The target is DNA endonuclease I.

Target sequence: MSEQWTKISGYDNYVVSSSGKVAQIKDNTKQLLKPYAKDNGYLNVDLYKDGQRLGKRVHILVAEAFVKGKKEGYTVDHKDRNRHNNKVSNLEWKSVSDQNKNRKSWAKGGE

Starting binder sequence: QEEEDIDDAKLFGDIVAVFNAKNAAERIRALERIAQIYAKAEAAEKDPEKRRRYRRQRRRTVRRIRRLRRAQ

In silico complex, binder last:
């Protein structure tokens, strides 16, 4: 599948790709942003809007742009359990209930 | 006044279309739309500095189109 790019909703001059890349458009070219890992393993990028820096989860940006099935009470899941793999093919919308089912053993008491 | 302002949303969408082009023909068509946006803005713009910036971008876009056509 060839890589596709689309506008990030609500942000001027930012685009996200189906392969999990995020870029700013400057002078009609893509300038890739460097993602950083949070303590929970999710990748973030910083987007700027109205002078404010806003950290965004890459997998959410990809899923909102390319993955069908967003519903109230749903979140984005990595099919291969690798939180750095934000290709569209690795992402799906799942209900929080379905995610809790898969993580029930360590959600209890912070184990 | 609306006619004098560049359509930033349309320009952005056509730039993204260049990135997503599957072949030279698609890339050229998207670039042609970009060149037309800059040509319209250039023709309508009364501020000489802004008009010159639009002209520069139009010319740059046309050069890109020429290179792609020669490579076909």
């Amino acid at each position: 599948m060839s890589e596709q790019w689309t506008k990030i909703s609500g942000y001027d001059n930012y685009v996200v790709s189906s392969s999990g890349k995020v870029a700013q458009i400057k002078d009609n070219t893509k300038q890739l942003l460097k993602p950083y890992a949070k303590d929970n393993g999710y990748l973030n990028v910083d987007l700027y809007k109205d002078g404010q820096r806003l950290g965004k989860r890459v997998h959410i940006l990809v899923a909102e742009a390319f993955v069908k099935g967003k519903k109230e009470g749903y979140t984005v899941d990595h099919k291969d359990r690798n939180r750095h793999n934000n290709k569209v093919s690795n992402l799906e919308w799942k209900s929080v209930s379905d995610q809790n089912k898969n993580r029930k053993s360590w959600a209890k008491g912070g184990e | 006044q609306e006619e004098e302002d560049i359509d930033d949303a349309k320009l952005f969408g056509d730039i993204v279309a260049v990135f997503n082009a599957k072949n030279a023909a698609e890339r050229i068509r998207a670039l042609e739309r970009i060149a037309q946006i800059y040509a319209k803005a250039e023709a309508a713009e009364k501020d000489p500095e802004k008009r010159r910036r639009y002209r520069r971008q139009r010319r740059r876009t046309v050069r890109r189109i020429r290179r792609l056509r020669r490579a076909q």

All structures and outcomes described here come from computation, and none has been measured.

Round 1 makes three edits in the binder's first helix: p.Ile15Val, p.Phe19Ile and p.Asn20Ala. In the starting design, Ile15 rests against the target's Ile25 and Asn28, and Phe19 against its Trp5, Ile25, Thr29 and Lys30. Binder Asn20 meets target Gln4 and Trp5 and hydrogen-bonds to the Trp5 backbone. Together the edits are expected to weaken binding greatly, so the starting design remains the running best. The variant has no reliable placement on the target. Shrinking two hydrophobic side chains while removing a hydrogen bond probably costs too much, though the effects cannot be separated.

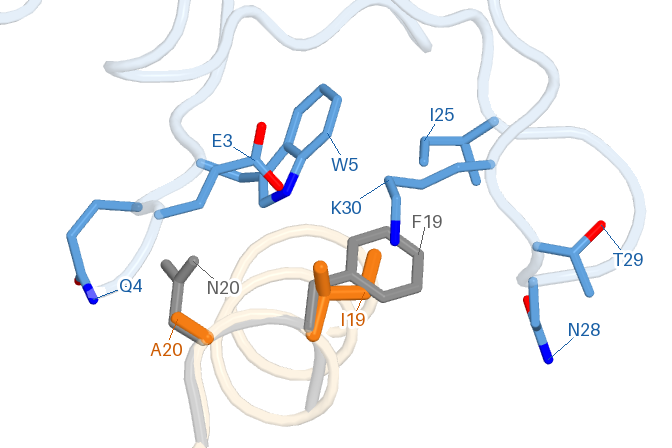
Edits p.Phe19Ile and p.Asn20Ala, laid onto the earlier design's pose, with old side chains in gray, new ones in orange and target residues, including Gln4, Trp5, Ile25 and Lys30, in blue. Each close-up shows one of several predicted models, with close polar atoms joined by dashes; the discussion ignores those that don't recur across predictions.

Round 2 tries p.Asn20Gly alone, removing the side chain that touches target Gln4 and bonds to the backbone of target Trp5. With this edit on the binder, predicted binding is far down against the running best. No dependable bound structure emerges. Trp5 lies in a strand, and the bond to its backbone may fix the binder's helix in position. Glycine cannot supply that side-chain bond and also tends to loosen helices.

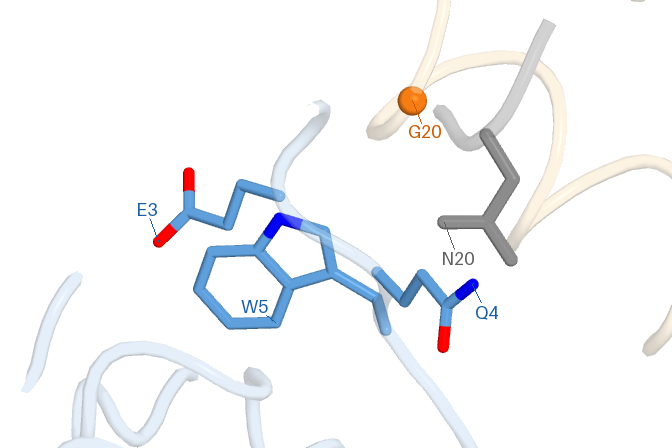
Edit p.Asn20Gly beside target Glu3, Gln4 and Trp5.

Round 3 pairs p.Phe12Leu with p.Ile15Trp in the first helix. Phe12 lies against the target's Asn13, Val15 and Ile25, and Ile15 against its Ile25 and Asn28. The direction of predicted binding is upward, and the variant becomes the running best.

Leu12 now touches target Lys7, Asp12, Asn13 and Ile25, while Trp15 keeps the partners that isoleucine had. Elsewhere, binder Val16 reaches target Thr6, binder Phe19 leaves target Thr29, and binder Asp8 comes up against the like-charged target Asp12. The broad indole may bury more surface, and leucine may fit the target's loop more easily, but neither edit can be credited alone.

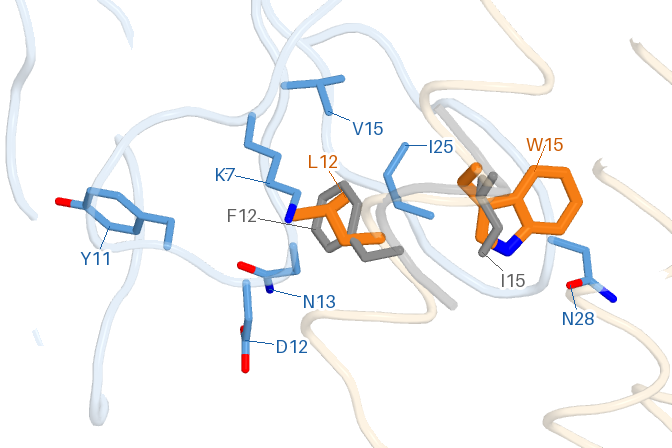
Edits p.Phe12Leu and p.Ile15Trp among target residues including Lys7, Asp12, Asn13, Ile25 and Asn28.

Round 4 turns to the third helix with p.Gln57His, replacing a glutamine that hydrogen-bonds to target Asn28. Introducing it is predicted to leave binding about the same, and it is not carried forward. His57 leans on target Asp27 and Asn28, and binder Trp15 gains a hydrogen bond to Asn28. These contacts may roughly offset the loss of the glutamine's bond.

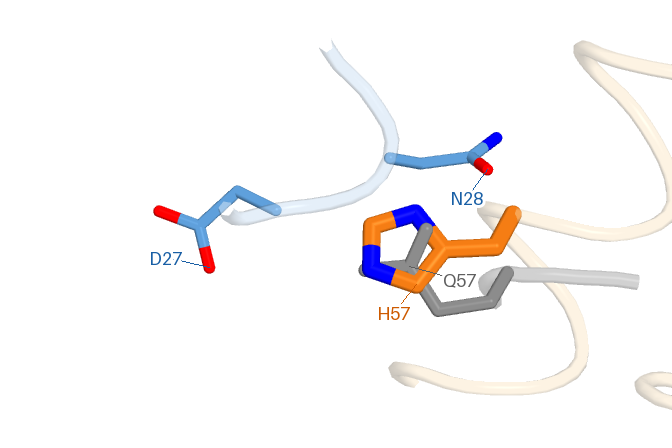
Edit p.Gln57His next to target Asp27 and Asn28.

Round 5 combines p.Val16Tyr in the first helix with p.Arg60Met in the third. Val16 sits against target Thr6, whereas Arg60 only grazes target Asp27 and Asn28. This variant's modelled binding is far weaker than that of the running best. Its position on the target is uncertain, so new contacts cannot be read. Tyrosine may be too large for the space valine fills, although the loss of arginine could also contribute.

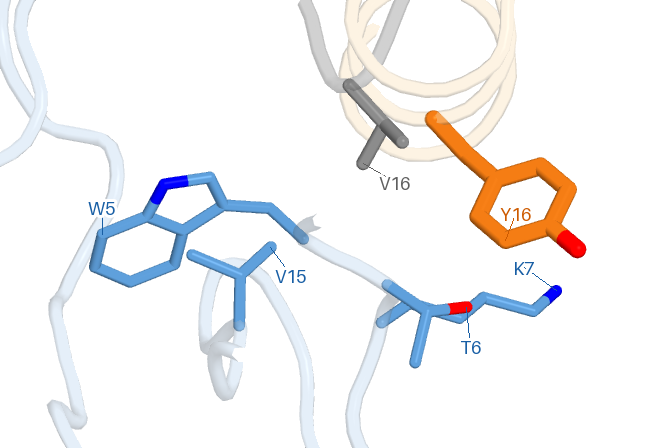
Edit p.Val16Tyr with target Trp5, Thr6, Lys7 and Val15.

Round 6 makes the single edit p.Phe19Trp, at a ring that nestles among target Trp5, Ile25 and Lys30. The edit is expected to weaken binding severely. The variant finds no convincing docked arrangement. Because tryptophan keeps the aromatic character while adding bulk, the likely explanation is that this patch has limited room.

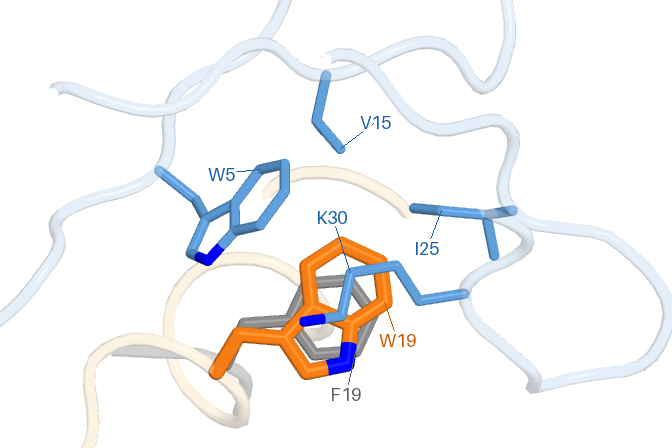
Edit p.Phe19Trp with target Trp5, Val15, Ile25 and Lys30.

Round 7 introduces p.Arg64Ser in the third helix, where the arginine just brushes target Asn28. With this edit on the binder, computed binding is essentially flat against the running best, which keeps its arginine. Ser64 makes no lasting contact with the target. The position seems peripheral enough that a long, charged side chain and a short, neutral one serve about equally.

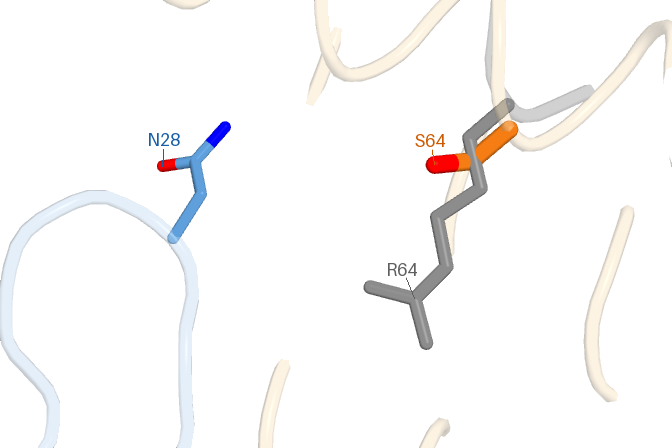
Edit p.Arg64Ser shown with target Asn28.

Round 8 places one edit in each helix: p.Asp8Leu, p.Tyr38Phe and p.Pro48Glu. Asp8 presses against target Asp12, Tyr38 has only marginal contact with target Asn28, and Pro48 has no consistent target partner. Predicted binding moves upward, and all three edits enter the running best.

Leu8 still touches target Asp12, but without a negative charge of its own. Phe38 settles against target Asn28, and Glu48 stays out of the interface. Relief of charge repulsion is a plausible reason, as is closer packing around Asn28. An indirect effect of replacing the proline cannot be excluded.

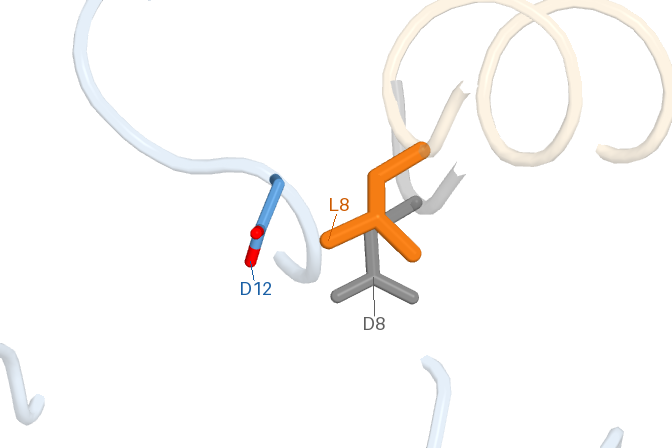
Edit p.Asp8Leu opposite target Asp12.

Round 9 applies p.Trp15Phe, p.Phe38Tyr and p.Gln57Ser. All three old residues touch target Asn28. Trp15 and Gln57 also hydrogen-bond to it, and Trp15 contacts target Ile25 as well. Introducing these edits is predicted to lower binding, and they are set aside.

Phe15 keeps both packing partners but has no ring NH to donate a hydrogen bond. Tyr38 bonds to target Asn28, Ser57 is linked to it by a backbone hydrogen bond, and binder Leu12 loses target Ile25. Taken together, the changes suggest that new hydrogen bonds do not necessarily repay a looser fit around this asparagine.

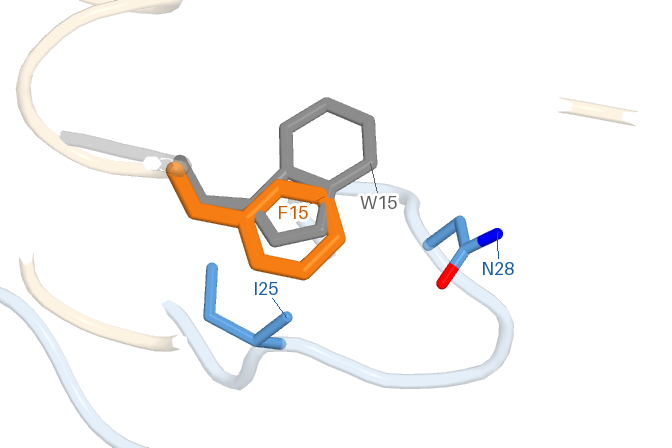
Edit p.Trp15Phe beside target Ile25 and Asn28.

Round 10 joins p.Ala9Glu to p.Trp15Gly in the first helix. Ala9 shares a backbone hydrogen bond with target Lys7, while Trp15 spans target Ile25 and Asn28 and bonds to the latter. The variant's computed binding is much weaker than that of the running best. The complex cannot be modelled with confidence. Exchanging the indole for glycine plausibly empties a central part of the interface and destabilizes the helix, but the glutamate's share is unknown.

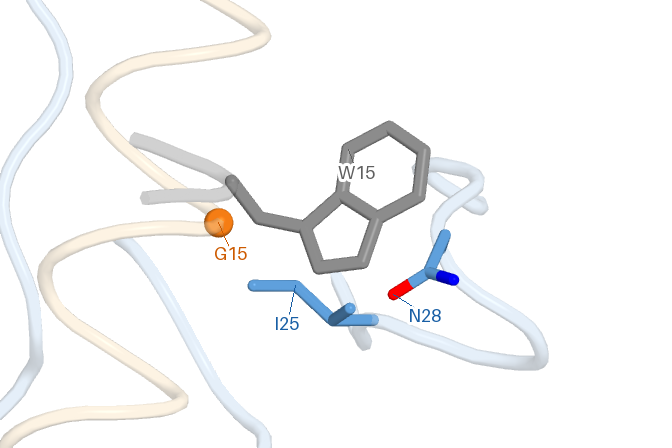
Edit p.Trp15Gly beside target Ile25 and Asn28.

Round 11 tests p.Gly13Tyr, at a first-helix glycine that lies just within reach of target Lys7. The edit is expected to weaken binding, and the glycine stays. Despite its size, Tyr13 finds no stable partner on the target. The contacts do not explain the decline, though they show that a larger side chain need not make a larger interface.

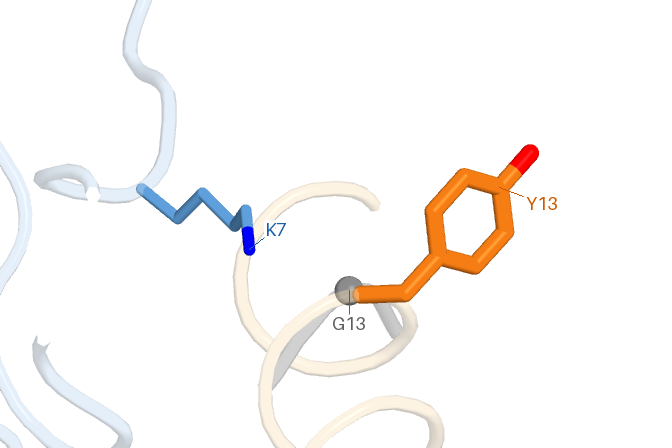
Edit p.Gly13Tyr shown with target Lys7.

Round 12 repeats p.Gln57His, now on a binder carrying Leu8, Phe38 and Glu48. Here Gln57 both touches and hydrogen-bonds to target Asn28. With this edit, predicted binding is up against the running best, and the histidine is carried forward.

His57 again lies against target Asp27 and Asn28, while binder Trp15 loses contact with target Ile25. The histidine has the same partners as in round 4, so those contacts do not account for the different result. One possibility is that it fits the loop better when binder Phe38 also rests on Asn28. An edit's effect can depend on the sequence that receives it.

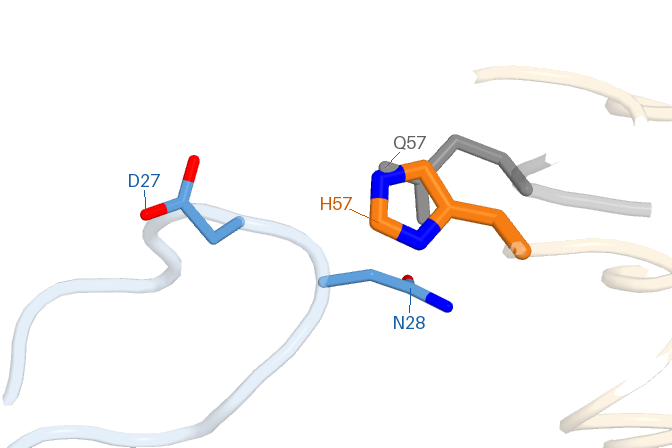
Edit p.Gln57His with target Asp27 and Asn28.

Round 13 puts two asparagines into the first helix through p.Ala9Asn and p.Val16Asn. Ala9 has its backbone hydrogen bond with target Lys7, and Val16 abuts target Thr6. The direction of predicted binding is steeply downward. There is no trustworthy bound structure to inspect. Asparagine is a poor helix former, and at position 16 it replaces a nonpolar contact with an amide that is costly to bury. Either effect could be responsible.

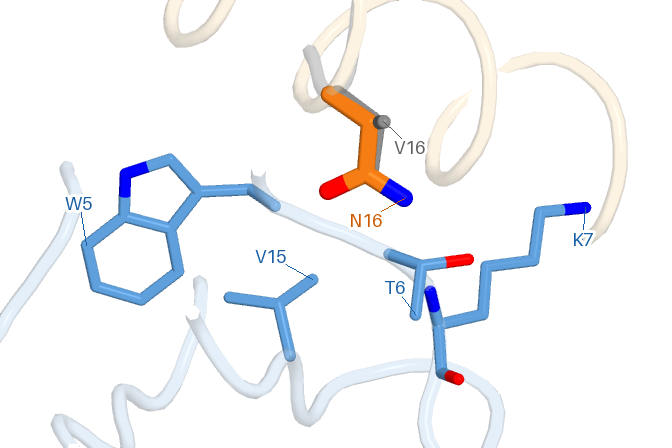
Edit p.Val16Asn, laid onto the earlier design's pose, with target Trp5, Thr6, Lys7 and Val15.

Round 14 brings together p.Glu2Lys, p.Glu3Lys and p.Phe19Ala. The two glutamates, in the binder's opening loop, have no regular contact with the target, whereas Phe19 meets target Trp5, Ile25 and Lys30. Introducing the three edits is predicted to lower binding sharply.

Ala19 reaches only target Trp5, and binder Trp15 picks up target Ile25 and Lys30. A methyl group is probably too small for the patch that phenylalanine covers, although the charge reversals might also act from a distance.

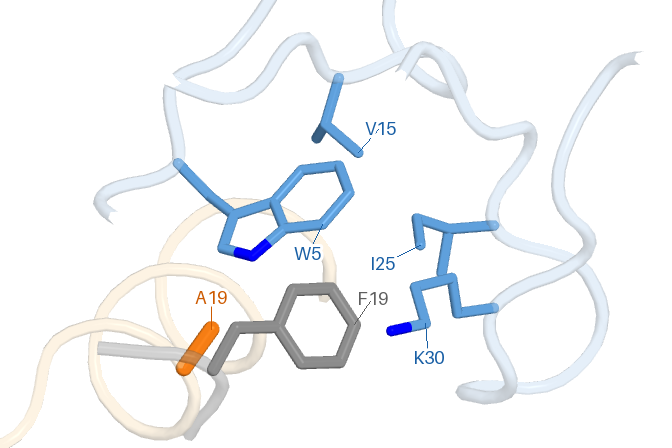
Edit p.Phe19Ala with target Trp5, Val15, Ile25 and Lys30.

Round 15 consists of p.Ala9Leu, p.Phe19Tyr and p.Ile34His. Ala9 has a backbone bond with target Lys7, Phe19 contacts target Trp5, Ile25 and Lys30, and Ile34, in the second helix, skims target Asn28. This variant's modelled binding is far weaker than that of the running best. How it would sit on the target is unresolved. The tyrosine hydroxyl may crowd a largely nonpolar site, and histidine may disturb packing between the binder's helices, but none of the three edits is isolated here.

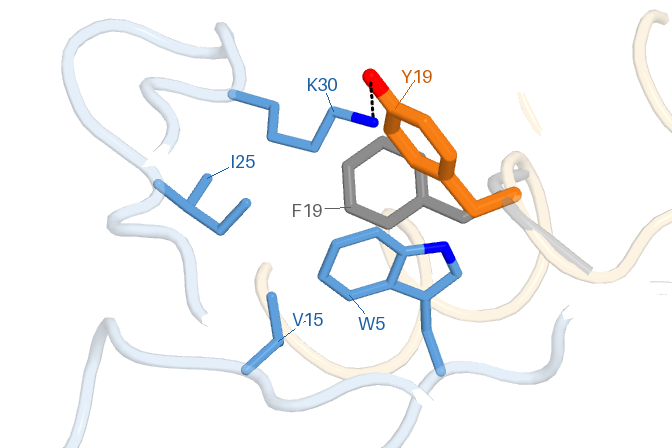
Edit p.Phe19Tyr among target Trp5, Val15, Ile25 and Lys30.

Round 16 makes p.Phe38Pro in the second helix, replacing a ring that rests on target Asn28. The edit is expected to weaken binding by a wide margin. Pro38 holds no persistent target contact, although binder Trp15 regains target Ile25. Besides giving up the ring, proline lacks the backbone NH that helps hold a helix together, so it probably harms the fold as well as the interface.

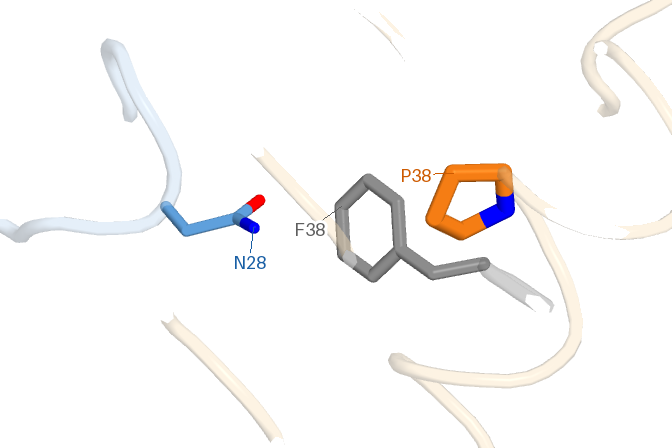
Edit p.Phe38Pro shown with target Asn28.

Round 17 tries p.Phe19Leu, again at the ring lying against target Trp5, Ile25 and Lys30. With this edit on the binder, computed binding is up, and the variant becomes the running best.

Leu19 keeps target Trp5 and Lys30 and gives up Ile25, while binder Trp15 gains target Ile25 and Thr29. Leucine may be large enough to cover the patch yet compact enough to let the tryptophan, one helical turn away, settle in. That reading fits the poor predictions for variants with tryptophan, tyrosine or alanine here. Isoleucine is the same size as leucine, but it branches differently, and its round 1 variant also lacks binder Asn20.

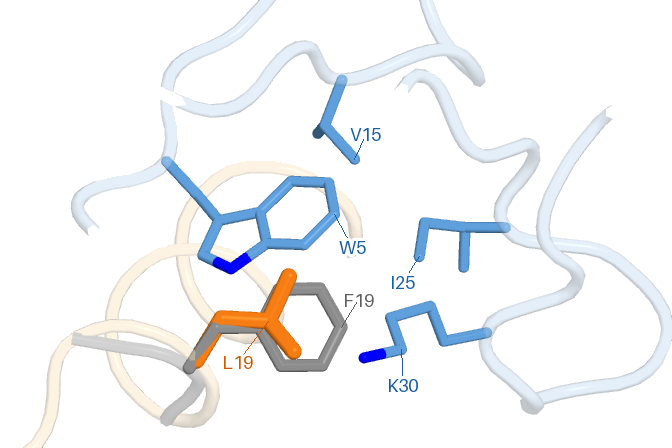
Edit p.Phe19Leu among target Trp5, Val15, Ile25 and Lys30.

The round 17 variant is the best design overall, with predicted binding far stronger than that of the start. It carries p.Asp8Leu, p.Phe12Leu, p.Ile15Trp, p.Phe19Leu, p.Tyr38Phe, p.Pro48Glu and p.Gln57His.

Final binder sequence: QEEEDIDLAKLLGDWVAVLNAKNAAERIRALERIAQIFAKAEAAEKDEEKRRRYRRHRRRTVRRIRRLRRAQ

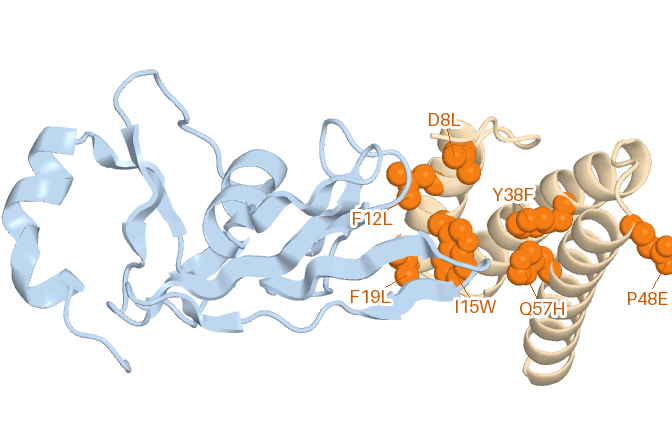
The whole final complex, with the target in pale blue, the binder in pale orange and the side chains that differ from the start as orange spheres.

Against this target, the predictions favor a binder whose first helix presents a carefully sized hydrophobic face. Leucine at position 12 covers target Lys7, Asp12, Asn13, Val15 and Ile25. Tryptophan at 15 spans target Ile25, Asn28 and Thr29 and hydrogen-bonds to Asn28. A small nonpolar valine at 16 meets target Thr6, and a medium-sized leucine at 19 fits against target Trp5 and Lys30. At one end of this face, the favored designs keep asparagine at 20 for its bond to the backbone of target Trp5. At the other, they put an uncharged leucine at 8 beside target Asp12.

The predictions also favor surrounding target Asn28 from the other helices, with the rings of binder Phe38 and His57 and a hydrogen bond from binder Thr61. Binder position 64 appears to matter little. Single edits argue against tryptophan at 19, glycine at 20, tyrosine at 13 and proline at 38. Combined edits argue, less directly, against shrinking position 15, placing a bulky or polar residue at 16, using alanine or tyrosine at 19, or leaving a negative charge next to target Asp12.